# Editing an antibody against an NFACT RNA-binding domain-containing protein

The target is an NFACT RNA-binding domain-containing protein from a viral metagenome.

Target sequence (residues carry no prefix): MYTEVFNGNYHIRLGKKQQENDNIIRTSPQTALWFHLKDFPSAHAVVTNIVKPGVYDKEVIIRAASLVKDNAKQGVNNLQKLSVNYLPIKNVKRTEIPGQVILTKTPKTIHI

Starting antibody Fv (heavy chain H: and light chain L:, each numbered sequentially): VH: QVQLVQSGAEVKKPGSSVKVSCKVSGGSIRKGFTNWVRQAPGQGLEWMGRIIAQYGDTNYAQKFQGRVTITADESTSTAYMELSSLRSEDTAVYYCARMVNKSGLNIWGQGTMVTVSS VL: DIQMTQSPSSLSASVGDRVTITCQASQDIKFYLNWYQHKPGKAPNLLISDADTLHTGVPSRFSGSGSGTHFTFTISSLQPEDIATYYCQHDFNIDLLTFGQGTKLEIK

Predicted structure:
């Protein structure tokens, strides 16, 4: 599992395997921000604001989306303008399939 | 439920071509990527190539380079595999299989038998 | 190209036996290895992805492990319905997905 402190106030966690992805979702606050490629298999990333929960600036959103793209499978990670979905953990439900989720709200999308 | 429905069995003569279709039902061919895998009688599974439909991006196994063409039509949600210059050893079941938002080929078509005989 | 070598190519075992199949990659593929079950007349069935992650509905007697170049697939207690050919396959790079040669599993 990859972890990073971004700008002093954000924790970014990125799962490298399906069980890590499940654990990140299960152990994250409901206000944390979840990231995943829109159209391809990808790592899951979660951003937590450890200072002001629920508040995320554009810089951390770009950073988390970039981490998801860079950790995508070879061949996917060099595609132009990849779409990355993101939304709060409260709207991300795990299924019985490790690494699979159901989204209960329309996610926001960033293109990188 | 997402399903992959392939075209029916074909009997072909050596030197001809075959085009097998794979319709994505209940989902979008735009998501993930579509693969073609074959199995000749008594042989293992053999990957032929894949397409990323939204980019028109293809890649083929070296063995099939120059003989295989994989295409996709987003408007009909259908992928195609065309194999030219058929030989008797191309007799096989041809599968389409997809990787969408999870690792592994987790969605498979029913298979299309292609028989090459004179 | 990344070559996948399975061992053994065939094996015979009794119901209740522990069965182990190995897969070796010609280069480091990290954990990007999948296992499939293939029965005659049916499409291949994904059992395990990413070396050790069970696909939904797959019985817990199936497991996988490994990383890098050496991977292991195990059936902890063989059942009659497990007669099939088993394949490893990597998806380390989506430009080339290579299958192992297969392992034909028979029940004594």

Every structure and every change in binding described here is a computed prediction, not a measurement.

## Design 1: L:D91→E and L:D95→E

Problem: The template, meaning the best design so far, is initially the starting antibody. What happens when L:D91→E and L:D95→E lengthen two acidic side chains in CDR-L3?

Solution: Computed binding falls sharply, and the variant cannot be placed reliably on the target. In the template, L:D91 forms a salt bridge with K73, while L:D95 only grazes G75. Extra length may disturb that bridge, but the edits come together, so neither can be blamed alone. Both are dropped.

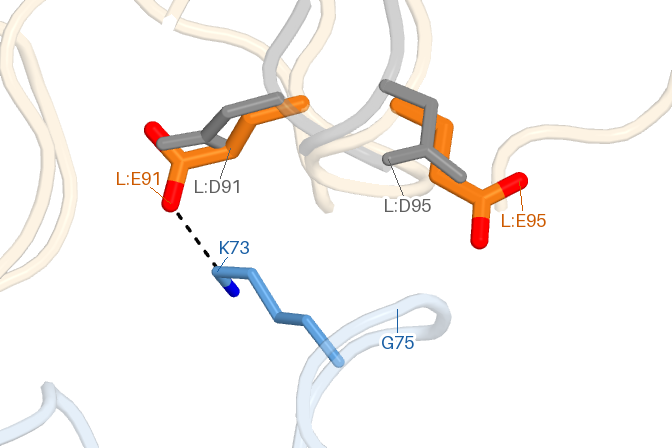
L:D91→E and L:D95→E are shown with K73 and G75, with old side chains in gray, new ones in orange and target residues in blue. The close-ups each come from a single predicted structure, whose polar contacts are dashed; some don't hold up in repeat predictions, and the text doesn't count them.

## Design 2: H:N101→H

Problem: How does the aromatic ring of H:N101→H fare in CDR-H3?

Solution: Computed binding stays about level. Asparagine brushes F40, P41 and S42, and histidine is just as loosely in touch with K38, F40 and P41. The template is unchanged.

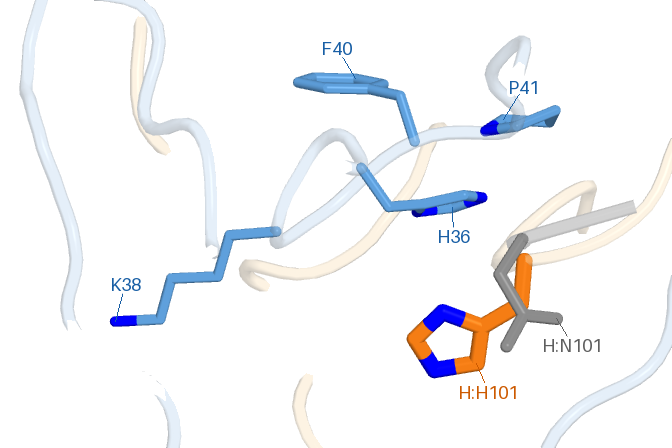
H:N101→H is shown with H36, K38, F40 and P41.

## Design 3: L:L54→I

Problem: Does moving a side-chain branch in CDR-L2, with L:L54→I, matter?

Solution: Computed binding hardly moves. Neither residue makes lasting contact with the target. Elsewhere, H:M99 loses its packing against K73 at no evident cost. Leucine stays.

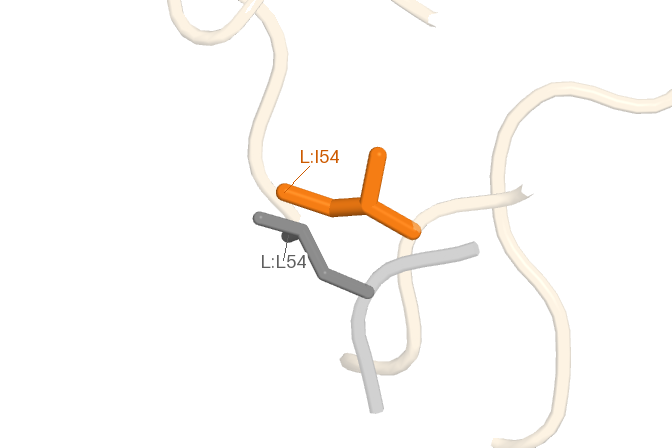
L:L54→I is shown with no target residue close enough to draw.

## Design 4: L:I94→K

Problem: What follows when L:I94→K puts a positive charge in CDR-L3?

Solution: Computed binding goes down steeply, and no dependable complex emerges. L:I94 rests against K73, G75 and V76 and shares a backbone hydrogen bond with Q74. Lysine probably fits this patch poorly, replacing a compact hydrophobic group with a like charge near K73. The template keeps isoleucine.

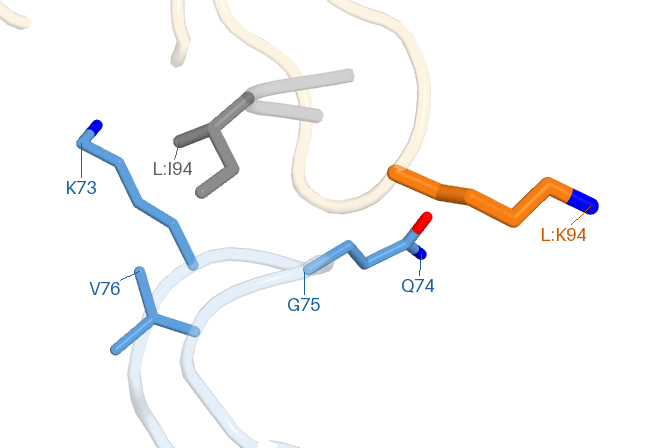
L:I94→K is laid onto the template's pose beside K73, Q74, G75 and V76.

## Design 5: L:F31→V

Problem: What does shrinking a CDR-L1 side chain with L:F31→V do?

Solution: There is little change in computed binding. Phenylalanine lies against K16 and K17, whereas valine just skims K16. The L:D52 salt bridge with K17 also goes, as does H:M99 packing against K73, which suggests that these contacts contribute little. The edit is not kept.

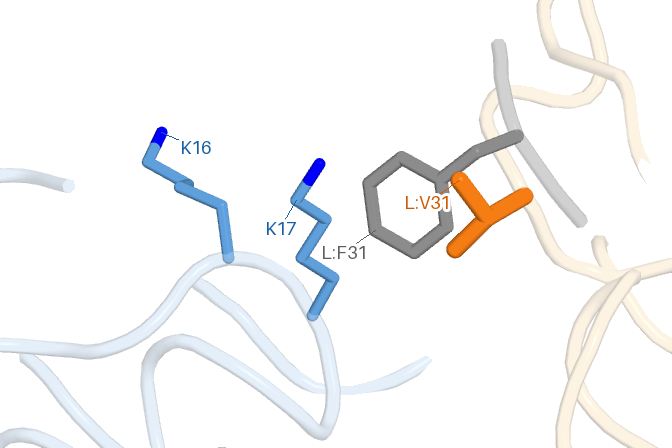
L:F31→V is shown with K16 and K17.

## Design 6: L:L54→V

Problem: How does the smaller side chain of L:L54→V compare in CDR-L2?

Solution: Computed binding holds steady. Like leucine and isoleucine, valine does not engage the target, which probably explains why the three perform alike. The template stands.

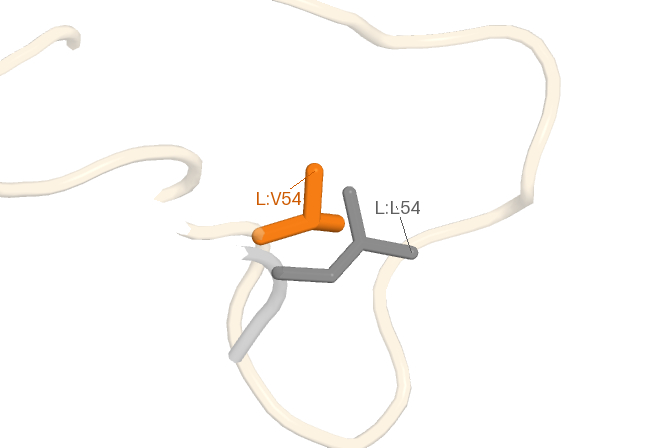
L:L54→V is shown with no target residue in range.

## Design 7: H:G32→A

Problem: What is the effect of adding one methyl group to CDR-H1 with H:G32→A?

Solution: Computed binding plunges, leaving the antibody's placement uncertain. H:G32 makes a backbone-to-backbone hydrogen bond with D39. That close approach may leave no room for a methyl group, or may need a backbone shape that glycine adopts more easily. Glycine is retained.

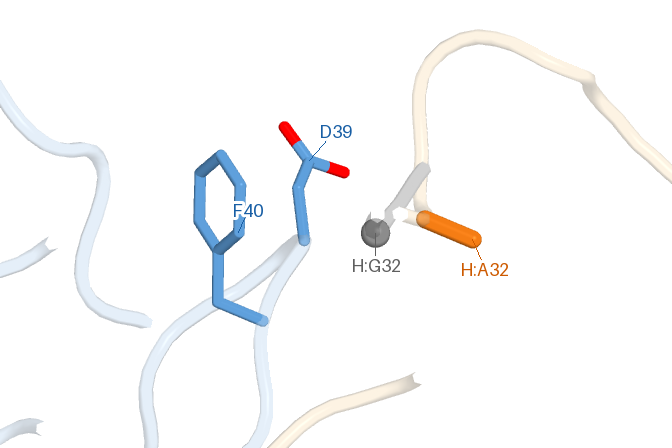
H:G32→A is laid onto the template's pose near D39 and F40.

## Design 8: L:D95→L

Problem: What comes of trading charge for a hydrophobic group in CDR-L3 with L:D95→L?

Solution: Computed binding is much as before. Leucine settles against G75, which aspartate only grazes, while H:M99 loses contact with K73. Closer packing here brings no net gain, so the edit is set aside.

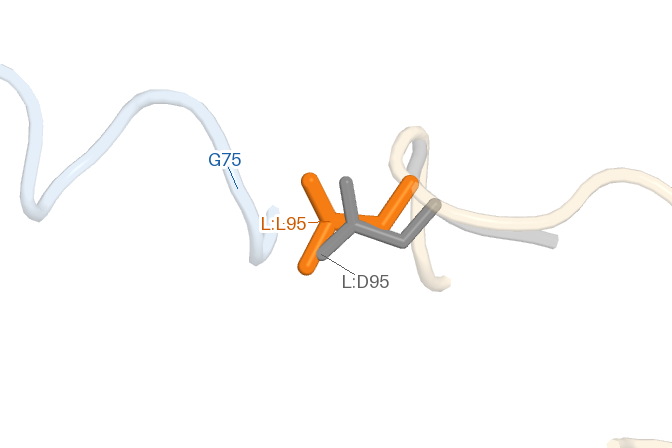
L:D95→L is shown with G75.

## Design 9: H:S103→Y and L:F92→Y

Problem: How do H:S103→Y in CDR-H3 and L:F92→Y in CDR-L3 fare together?

Solution: Computed binding goes up. H:S103 hydrogen-bonds to K73, whereas H:Y103 hydrogen-bonds to the P41 backbone and lies against both P41 and K73. L:F92 rests against Q74, but L:Y92 only brushes K73 and Q74.

Around them, H:F33 gains packing with F40 and V76, and L:Y32 with K73, while H:M99 loses P41 and K73. The large ring at H:103 plausibly fills space that serine leaves open, although neither edit is tested alone. Both enter the template.

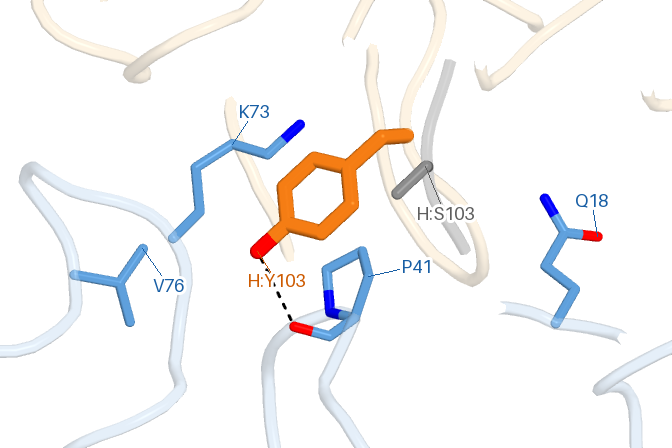
H:S103→Y is shown with Q18, P41, K73 and V76.

## Design 10: H:Q54→K

Problem: What happens when H:Q54→K adds a positive charge to CDR-H2?

Solution: Computed binding rises. Glutamine hydrogen-bonds to D39, while lysine forms a salt bridge with it and a hydrogen bond with S83. Pairing opposite charges is the likely benefit. Elsewhere, L:Y92 gains packing against Q74, and H:Y55 loses its hydrogen bond to the Q80 backbone. This becomes the template.

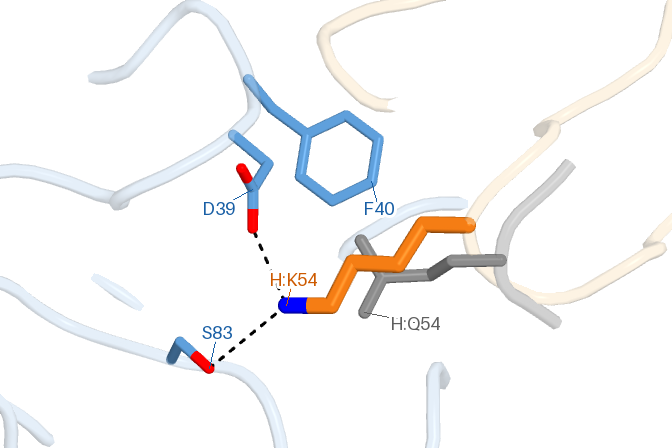
H:Q54→K is shown with D39, F40 and S83.

## Design 11: H:K54→L

Problem: How does a hydrophobic residue compare at the same position, with H:K54→L?

Solution: Computed binding goes down. Leucine leans against D39 and F40 but can make neither the salt bridge nor the S83 hydrogen bond. H:F33 gains contact with P41, and L:Y92 loses its packing against Q74. Since lysine outperforms both glutamine and leucine, charge appears to matter here. Lysine stays.

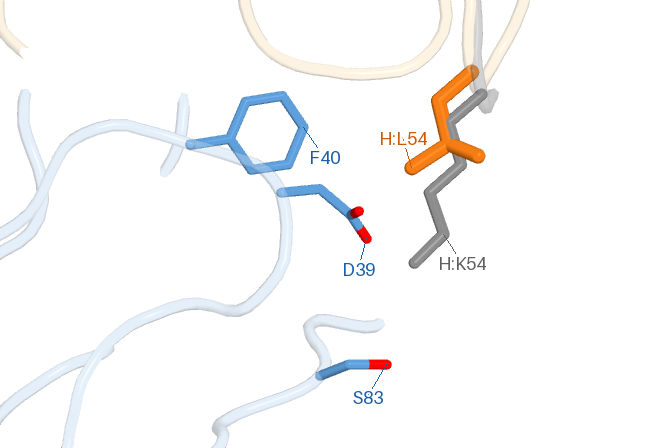
H:K54→L is shown with D39, F40 and S83.

## Design 12: H:N101→S

Problem: What does the smaller polar residue of H:N101→S do in CDR-H3?

Solution: Computed binding is essentially unchanged. Asparagine now skims P41 and Q100, and serine skims only P41. Together with the histidine result, this suggests a tolerant position at the edge of the interface. Asparagine remains.

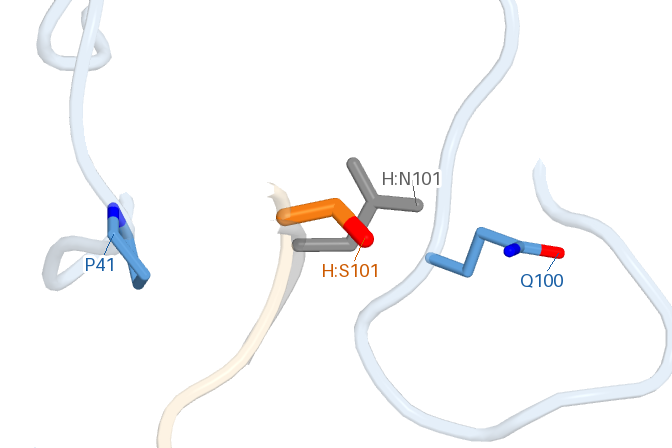
H:N101→S is shown with P41 and Q100.

## Design 13: H:K31→Y

Problem: How does H:K31→Y, an aromatic ring in place of a charge, affect CDR-H1?

Solution: The edit lowers computed binding. In the current template, H:K31 lies along D39, forms a salt bridge with it and hydrogen-bonds to the K38 backbone. Tyrosine keeps only the packing, so the lost polar bonds probably account for the decline. The edit is dropped.

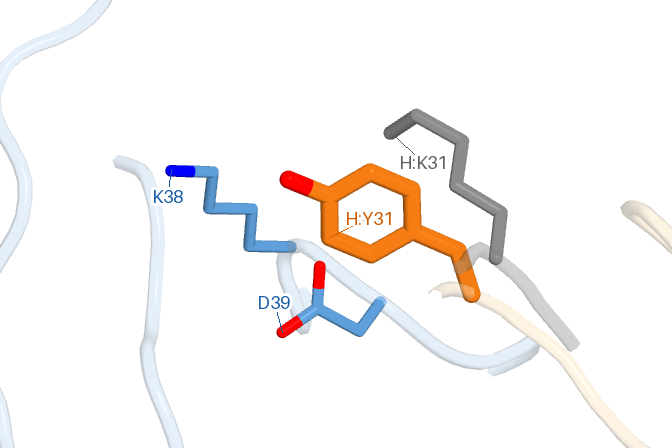
H:K31→Y is shown with K38 and D39.

## Design 14: H:K102→T

Problem: What follows when H:K102→T puts a short, neutral residue in CDR-H3?

Solution: Computed binding climbs. Lysine makes only glancing contact with Q18 and P41, and threonine with P41 alone, so the contacts do not explain the gain. Removing a positive charge near a lysine-rich surface is one possible reason. Threonine joins the template.

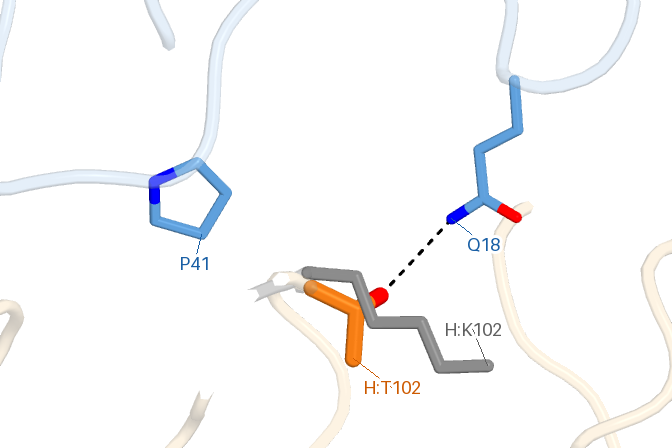
H:K102→T is shown with Q18 and P41.

## Design 15: L:D95→N

Problem: Does removing a CDR-L3 charge while keeping its shape, with L:D95→N, make a difference?

Solution: Computed binding stays about the same. Both side chains merely brush G75. With leucine also tolerated, the charge seems dispensable. This casts more suspicion on L:D91→E in design 1, though glutamate is never tested alone at either position. The template keeps aspartate.

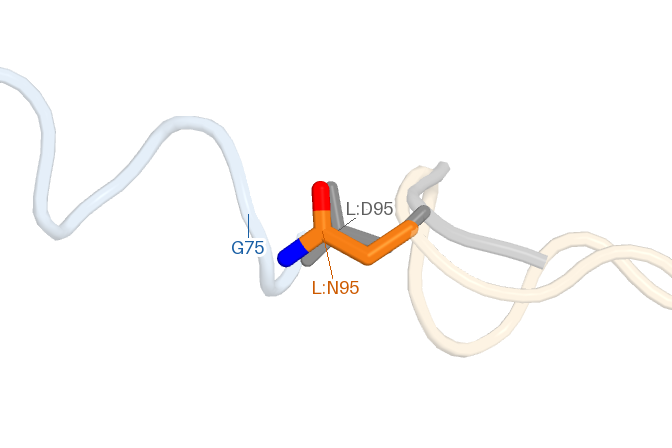
L:D95→N is shown with G75.

## Design 16: H:M99→H

Problem: How does H:M99→H, which swaps a flexible chain for a ring, fare in CDR-H3?

Solution: Up goes computed binding. Methionine has no persistent target contact in this template, whereas histidine sits against P41. Flat rings often pack well against proline, which may explain the gain. The edit is carried forward.

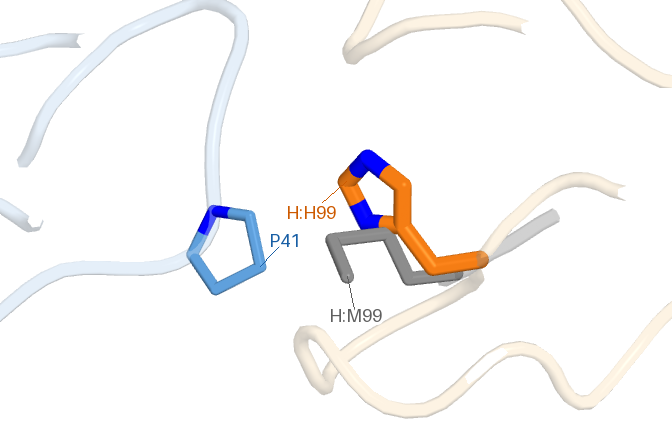
H:M99→H is shown with P41.

## Design 17: H:Y55→W and H:Y103→A

Problem: What happens when H:Y55→W enlarges a ring in CDR-H2 and H:Y103→A removes one from CDR-H3?

Solution: Computed binding drops a long way, with no trustworthy placement on the target. In the template, H:Y55 rests against L79, while H:Y103 contacts P41, K73 and V76 and hydrogen-bonds to the P41 backbone. Alanine could not span that site, and tryptophan might crowd L79, but their effects cannot be separated. Both tyrosines stay.

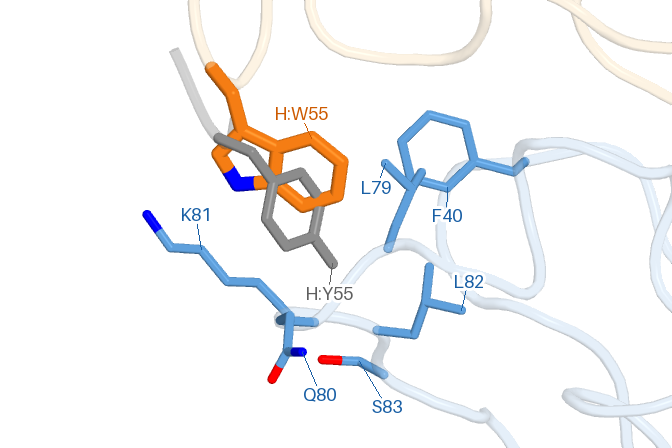
H:Y55→W is shown with F40 and the stretch from L79 to S83.

## Design 18: H:G56→D

Problem: What does adding an acidic side chain to CDR-H2 with H:G56→D do?

Solution: Computed binding shows no clear shift. Neither glycine nor aspartate holds a contact with the target, so the new charge apparently finds no partner there. The template is unchanged.

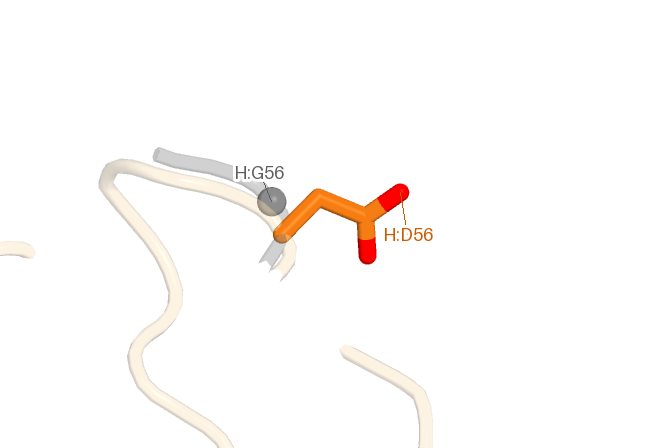
H:G56→D is shown with no target residue near enough to draw.

## The resulting design

Design 16 is the best overall, carrying H:Q54→K, H:M99→H, H:K102→T, H:S103→Y and L:F92→Y. Its computed binding is far above that of the starting antibody, and its interface is predicted with confidence.

Final sequence: VH: QVQLVQSGAEVKKPGSSVKVSCKVSGGSIRKGFTNWVRQAPGQGLEWMGRIIAKYGDTNYAQKFQGRVTITADESTSTAYMELSSLRSEDTAVYYCARHVNTYGLNIWGQGTMVTVSS VL: DIQMTQSPSSLSASVGDRVTITCQASQDIKFYLNWYQHKPGKAPNLLISDADTLHTGVPSRFSGSGSGTHFTFTISSLQPEDIATYYCQHDYNIDLLTFGQGTKLEIK

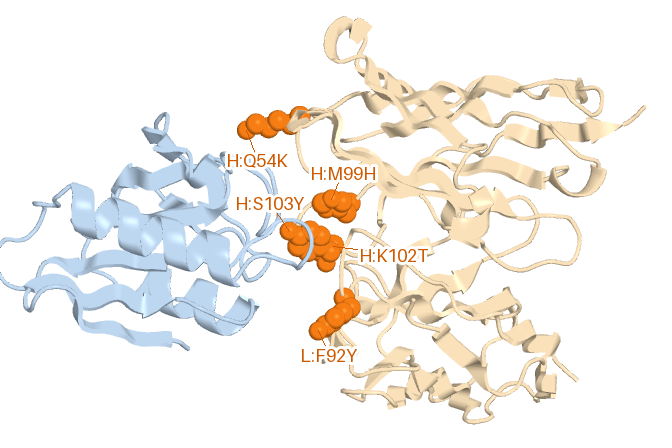
The final complex shows the target in pale blue, the binder in pale orange and the side chains that differ from the start as orange spheres.

## What this target wants from a binder

Around D39, the predictions favor positive charge and a close backbone approach. Lysines at H:31 and H:54 form salt bridges with it, and glycine at H:32 makes a backbone hydrogen bond. Next door, H:I52 covers F40 and L79, and H:Y55 also meets L79.

At P41, they favor rings: histidine at H:99 and tyrosine at H:103, which also reaches K73 and V76, although the evidence for that tyrosine comes only from paired edits. Short, neutral threonine is preferred to lysine at H:102.

Along the loop from K73 to V76, the modelled interface relies on hydrophobic L:I94 and the L:D91 salt bridge with K73. L:Y32 adds packing against K73, and L:Y92 and L:N93 contact Q74.

The predictions argue against a side chain at H:32, lysine at L:94, and replacing the H:31 or H:54 lysines with the uncharged residues tried. They also disfavor L:D91→E with L:D95→E, and H:Y55→W with H:Y103→A. Single edits tried at H:56, H:101, L:31, L:54 and L:95 leave computed binding about where it was.